Substitutions in an antibody Fv against archaeal ribosomal protein uL23

The target, archaeal large ribosomal subunit protein uL23: MEKKARPASVWGAKKSAGRAAGRAETSSSFDPYAVLKAPLSTEKSIRQIEFENKLVFAVDRSATKRDVKRAVEQLFKVKVAAVNIQNAFQGTKRAYVRLASGSLASDVSADLGLI

The starting antibody Fv: VH: QVQLVQSGAEVKKPGSSVKVSCKASGYTFTDNLIHWVRQAPGQGLEWIGYIDIEFGTAEYNQKFKDKATITADESTNTAYMELSSLRSEDTAVYYCAREYGAFSYWGQGTLVTVSS VL: DIQMTQSPSTLSASVGDRVTITCSASSSVKVLHWYQQKPGKAPKLLIYTASNLQSGVPARFSGSGSGTEFTLTISSLQPDDFATYYCHQESPNSSTFGQGTKVEVK

The site comprised helical residues K65, R66, K69 and D107, strand residues A81 to V83 and R98, and the loops K77 to V80 and A100 to L104. Target residues carry no prefix, while H: and L: mark the antibody's heavy and light chains, each numbered sequentially. All structures and binding outcomes here came from computational prediction, not measurement.

1. Engineered into the starting design, H:D52N, H:E99N and H:G101R greatly loosened predicted binding. H:D52 had formed a salt bridge with K69, H:E99 had paired with R98 and hydrogen-bonded to the S101 backbone, and H:G101 had grazed S101. The candidate could not be placed reliably, but removing two acids and adding an arginine plausibly suited this basic surface poorly.

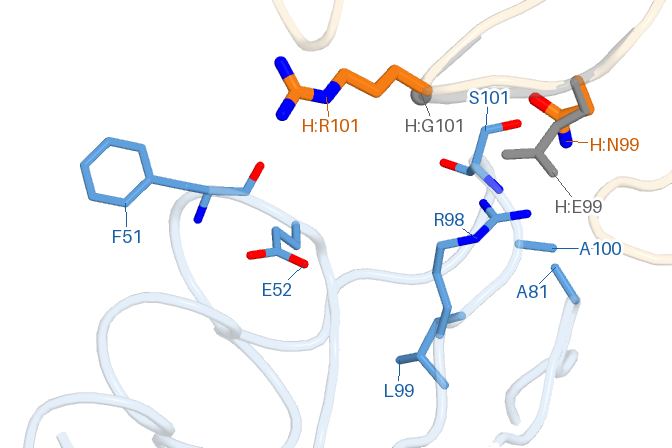
H:E99N and H:G101R are overlaid on the earlier pose near R98 and S101, with old side chains gray, new ones orange and target residues blue. Here and below, any dashes link polar atoms that lie close in one sampled model; the text counts only contacts that most of the models share.

2. With H:D52T, H:E99D and L:S91D, predicted binding improved over the start, making this candidate the current lead. In CDR-H2, H:T52 gave up the K69 salt bridge to rest against A81, while H:E54 gained a bridge to K65. In CDR-H3, the shorter H:D99 lost R98 but hydrogen-bonded to both the backbone and side chain of S101. L:D91, like the serine, only brushed G102. No substitution could be credited alone.

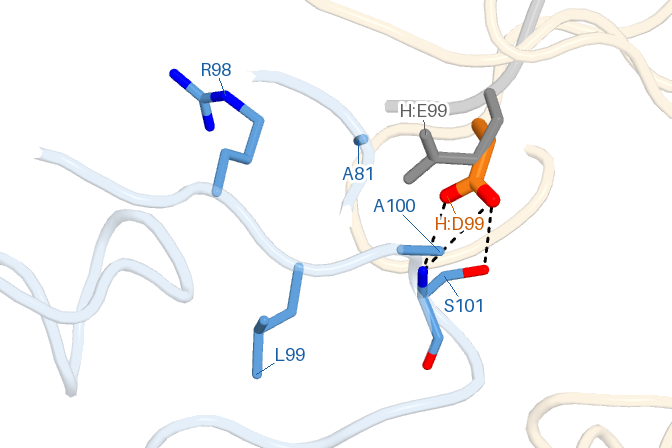
H:E99D is shown with R98, A100 and S101.

3. The affinity of the L:K30N, L:D91S candidate was predicted to sink below the current lead's. In CDR-L1, L:K30 had paired with D107, whereas neutral asparagine merely skimmed G102 and L104. Position L:91 stayed marginal, so the lost salt bridge was the likelier cause.

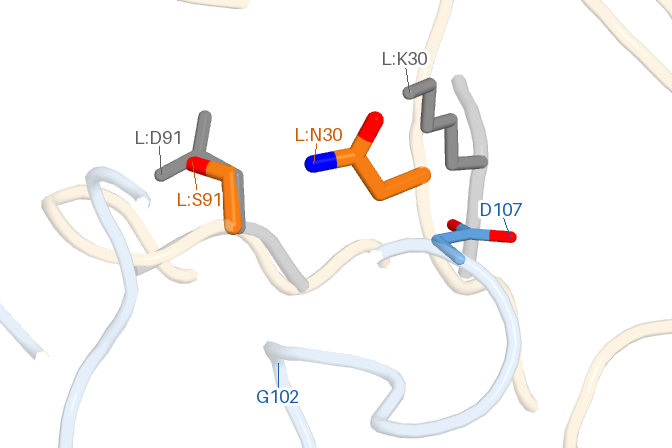
L:K30N and L:D91S are shown with G102 and D107.

4. When H:Y50H was made, binding was predicted to be better, and the substitution joined the current lead. Both rings at this CDR-H2 position scarcely reached K79, so direct contacts did not explain the gain. Elsewhere H:D99 settled against A100, perhaps because the smaller ring allowed a closer fit.

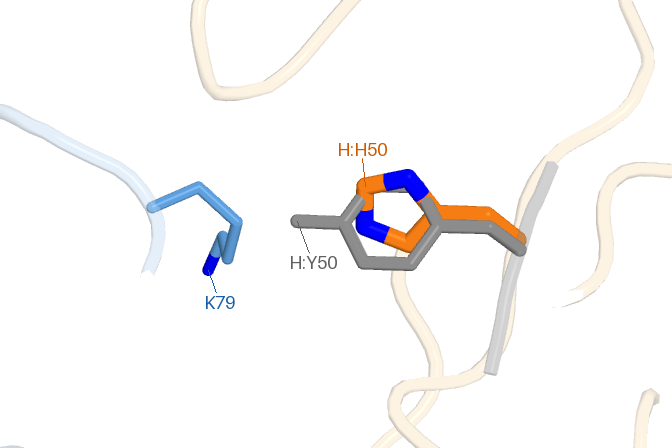
H:Y50H is shown beside K79.

5. For the H:T30N, H:L33V, L:N93D candidate, computed affinity declined. In CDR-H1, H:L33 had spanned A81 and A100, but the shorter valine reached only A81, and H:N30 lost threonine's faint contact with A81 and A82. L:D93 turned a glancing contact with K79 into a salt bridge, which apparently did not make up for the reduced packing.

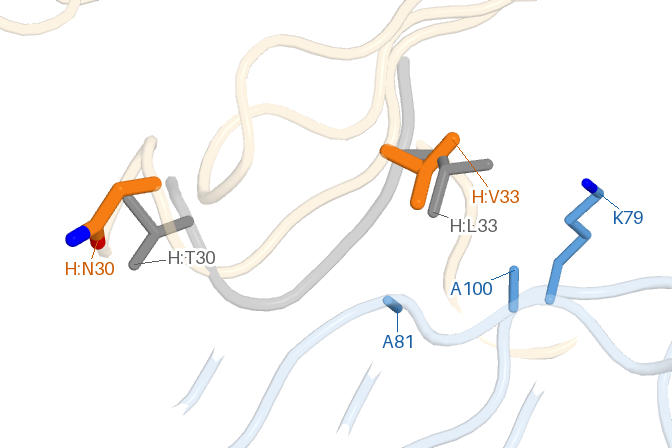
H:L33V and H:T30N are shown with K79, A81 and A100.

6. Modelled binding strength with H:D99E, H:G101N and L:D91S seemed level with the current lead, which was retained. Glutamate kept aspartate's packing and hydrogen bonds at S101, suggesting that either acid could serve. H:N101 and L:S91 remained at the fringes of S101 and G102, respectively.

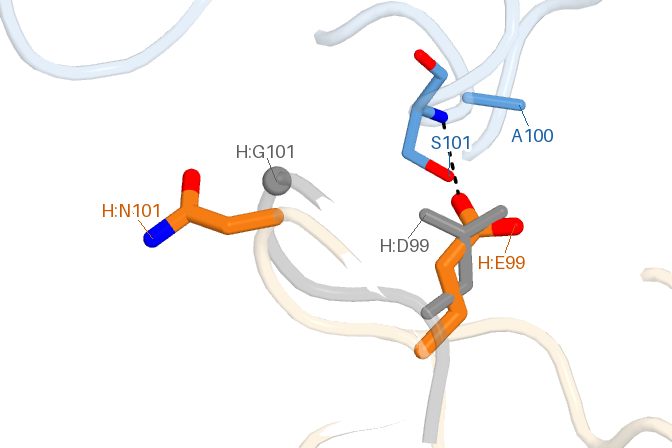
H:D99E and H:G101N are shown with A100 and S101.

7. Introduced into the current lead, H:D99G sharply weakened predicted binding. Glycine lost the packing against A100 and S101 and the hydrogen bonds to S101. Because this substitution came alone, it was good evidence that the H:99 side chain anchored the antibody to this loop.

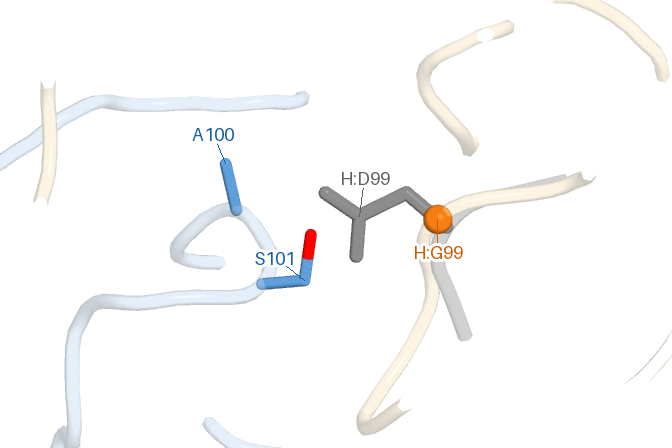
H:D99G is shown with A100 and S101.

8. With H:G101T and H:A102Y, predicted binding deteriorated relative to the current lead. Both CDR-H3 positions still only grazed S101, and threonine added faint contacts with E52, N53 and R98. H:Y100 and H:D31 gained contacts with R98, so the contacts left the decline unexplained, although the extra bulk may have strained the loop.

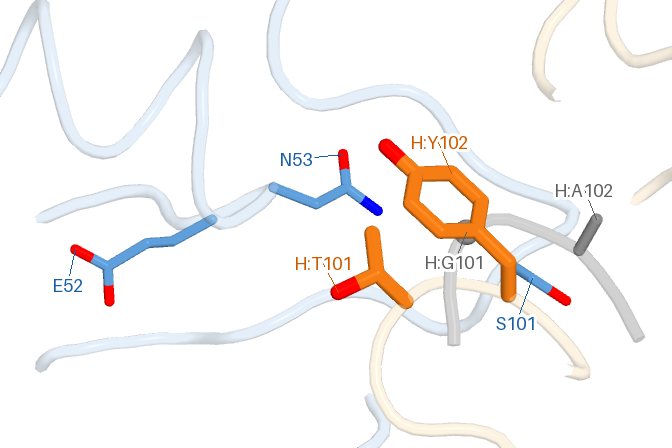
H:G101T and H:A102Y are shown with E52, N53 and S101.

9. The L:T49I candidate's computed affinity fell far below the current lead's. In CDR-L2, threonine had lightly touched L104, whereas isoleucine pressed against N53 and L104, and the pose shifted. CDR-H1 found new polar contacts, but H:L33 and H:T52 lost their packing against A81, and H:E54 its bridge to K65. A larger hydrophobic group seemed to gain local contact at the expense of the overall fit.

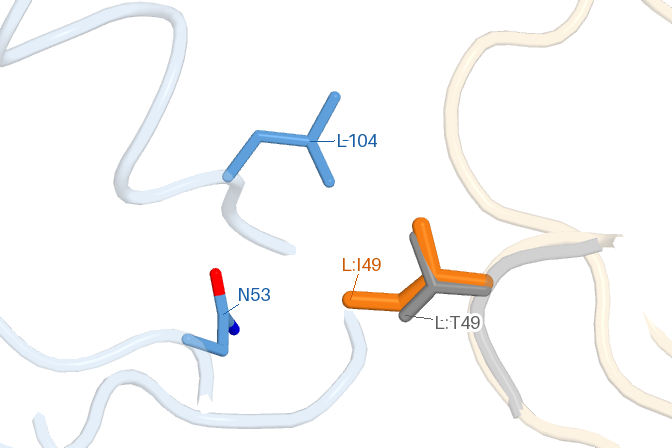
L:T49I is shown with N53 and L104, the old binder overlaid on the new pose.

10. When H:E54V, H:F103D and L:P92R were made, binding was expected to be poorer. Valine gave up H:E54's salt bridge to K65, packing against A82 and hydrogen bond to the V83 backbone. H:D103 bridged to R98 where phenylalanine had made no lasting contact, and L:R92 extended proline's V78 contact to K77 and K79. The losses at H:54, or an arginine placed between lysines, may have outweighed these gains.

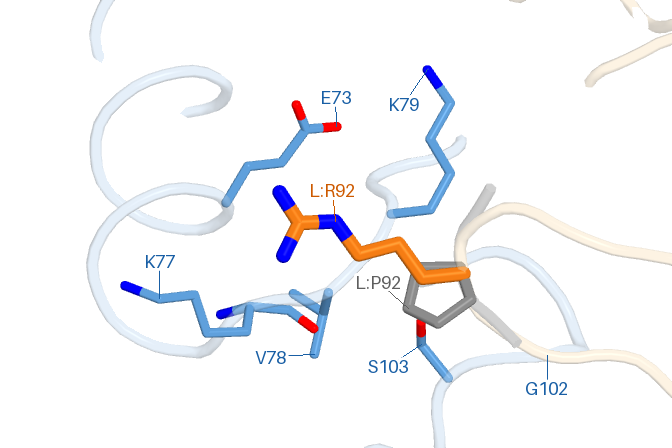
L:P92R is shown with K77, V78 and K79.

11. For the H:E59Y, L:P92R candidate, predicted affinity declined steeply. Tyrosine lay against K79 but could not replace glutamate's salt bridge. L:R92 again spread from V78 to both flanking lysines, adding a backbone hydrogen bond to K79, while packing was lost at A81, A100 and G102. Removing negative charge and adding positive charge around K79 was probably unfavorable.

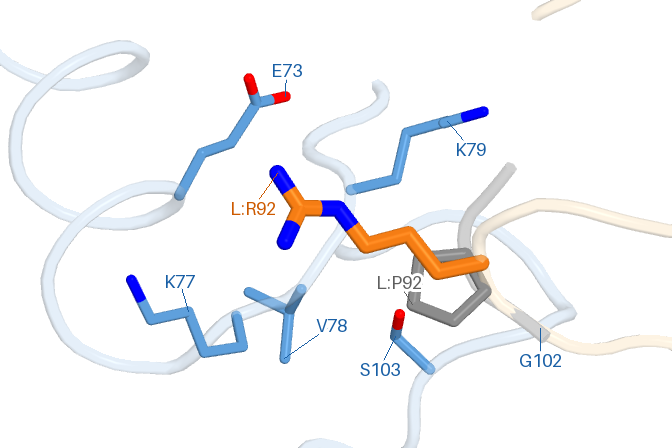
L:P92R is shown against the loop residues K77 to K79, G102 and S103.

12. Modelled binding strength with H:E59Q and H:D99S seemed far lower than for the current lead. The original acids had held K79 and S101, respectively. No dependable pose emerged for their neutral replacements, but the result agreed with the earlier drops when either acid was removed.

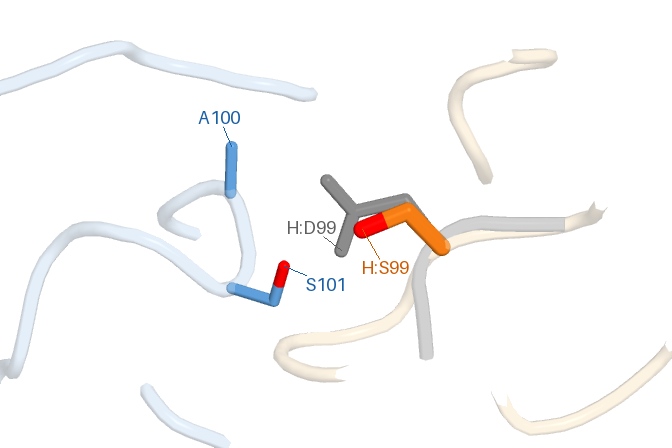
H:D99S is overlaid on the earlier pose near A100 and S101.

13. Built into the current lead, H:F55Y, H:G101S and L:N93E roughly preserved predicted binding and were not carried forward. Tyrosine kept phenylalanine's packing against K65, R66 and K69, trading the V83 contact for a hydrogen bond to the K65 backbone. H:S101 still only brushed S101, and L:E93 lost a faint contact with K79. Either aromatic ring appeared acceptable at H:55.

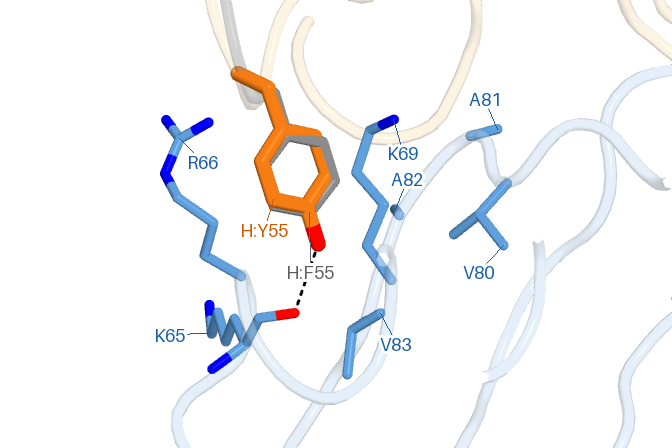
H:F55Y is shown with K65, R66, K69 and V83.

14. With H:H50Y, H:D99E and L:P92I, predicted binding deteriorated greatly. H:Y50 remained marginal to K79, H:E99 kept the S101 hydrogen bonds but left A100, and L:I92 reached K79 as well as V78. H:L33, H:E54 and L:E90 each lost some packing. Since H:E99 had been tolerated in candidate 6, undoing the histidine gain and replacing the rigid CDR-L3 proline were the likelier causes.

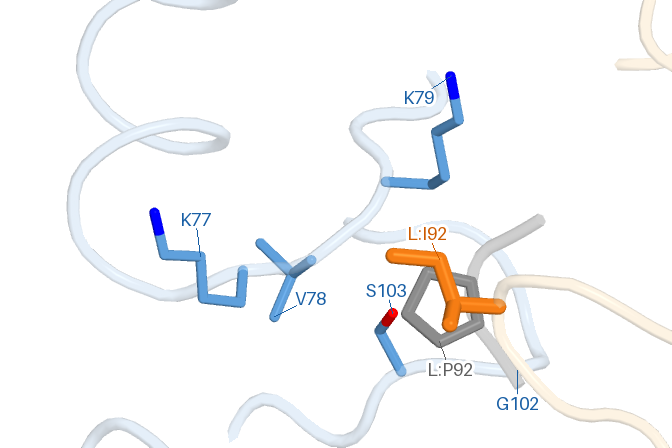
L:P92I is shown with K77, V78 and K79.

15. The affinity of the H:E54W, H:F55Y candidate was predicted to drop below the current lead's. Tryptophan covered K65, R66, K69, A82 and V83 and hydrogen-bonded to the A81 backbone, but forfeited the K65 salt bridge and V83 hydrogen bond. H:Y55 now engaged only R66 and K69, and H:T52 left A81. As H:F55Y had been tolerated before, broad contact at H:54 seemed a poor replacement for charge pairing.

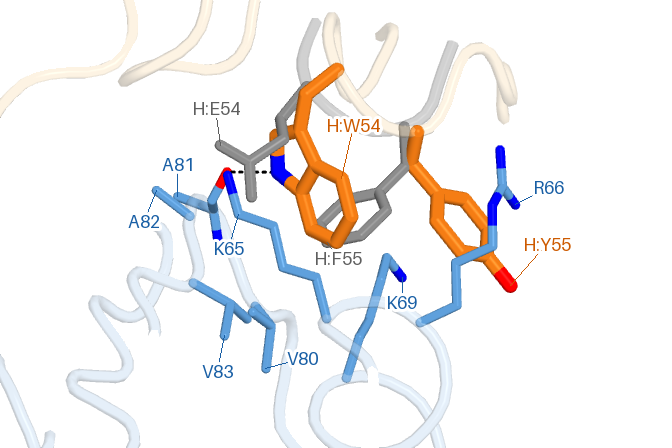
H:E54W and H:F55Y are shown with K65, R66, K69 and A81 to V83.

16. When H:F55D and L:P92D were made, binding was predicted to be much poorer. H:D55 formed a salt bridge with K69 but surrendered the ring's packing across K65, R66, K69 and V83, while L:D92 lost proline's hold on V78. Lysine and arginine have long hydrocarbon stems, which a ring probably covered better than a short acid could.

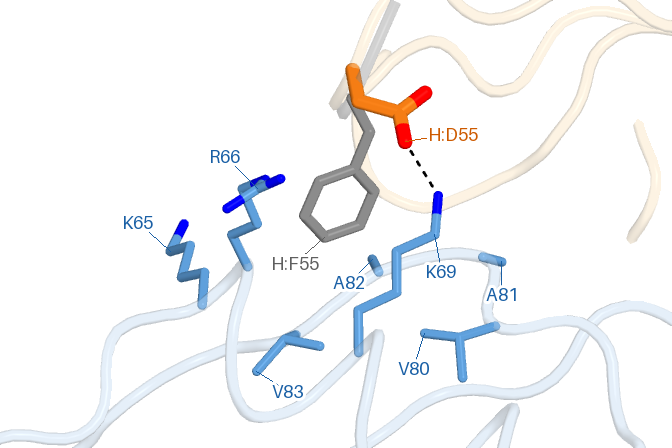
H:F55D is shown with K65, R66, K69 and V83.

17. For the H:D31N, H:T57E candidate, predicted affinity improved, and it became the current lead. H:T57 had made no lasting contact, but the longer, charged glutamate formed salt bridges with R66 and K69. H:N31, like the aspartate, only skirted A81, A82 and R98. The new bridges were the likely source of the gain, though neither substitution was tried alone.

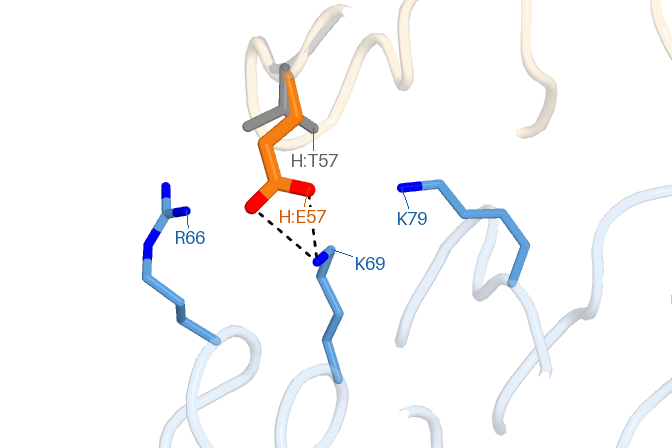
H:T57E is shown with R66, K69 and K79.

Candidate 17 was the best overall, with predicted binding far better than the start. It carried H:D31N, H:Y50H, H:D52T, H:T57E, H:E99D and L:S91D.

The final design: VH: QVQLVQSGAEVKKPGSSVKVSCKASGYTFTNNLIHWVRQAPGQGLEWIGHITIEFGEAEYNQKFKDKATITADESTNTAYMELSSLRSEDTAVYYCARDYGAFSYWGQGTLVTVSS VL: DIQMTQSPSTLSASVGDRVTITCSASSSVKVLHWYQQKPGKAPKLLIYTASNLQSGVPARFSGSGSGTEFTLTISSLQPDDFATYYCHQEDPNSSTFGQGTKVEVK

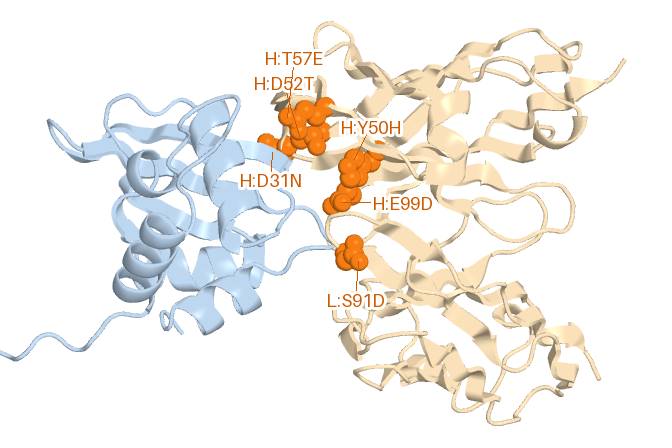
The whole final complex is shown with the target pale blue, the binder pale orange and side chains that differ from the start as orange spheres.

Against this target, the predictions favored an acidic CDR-H2 around an aromatic residue: H:E54 facing K65, H:E57 facing R66 and K69, and H:E59 facing K79, with phenylalanine or tyrosine at H:55. They also favored an acid at H:99 to hydrogen-bond with S101 alongside L:E90, a lysine at L:30 opposite D107, and histidine over tyrosine at H:50. Modest side chains completed the modelled fit, with H:L33 across A81 and A100, H:T52 on A81, L:P92 on V78, and L:V31 and L:T49 on L104.

The predictions disfavored candidates that removed the anchoring acids, shortened H:L33, replaced L:P92, or added bulk at L:49 or at H:101 and H:102 together. Extra contacts often came with weaker predicted binding when established ones were lost. Added negative charge looked most useful where it reached a basic residue and left the existing packing intact.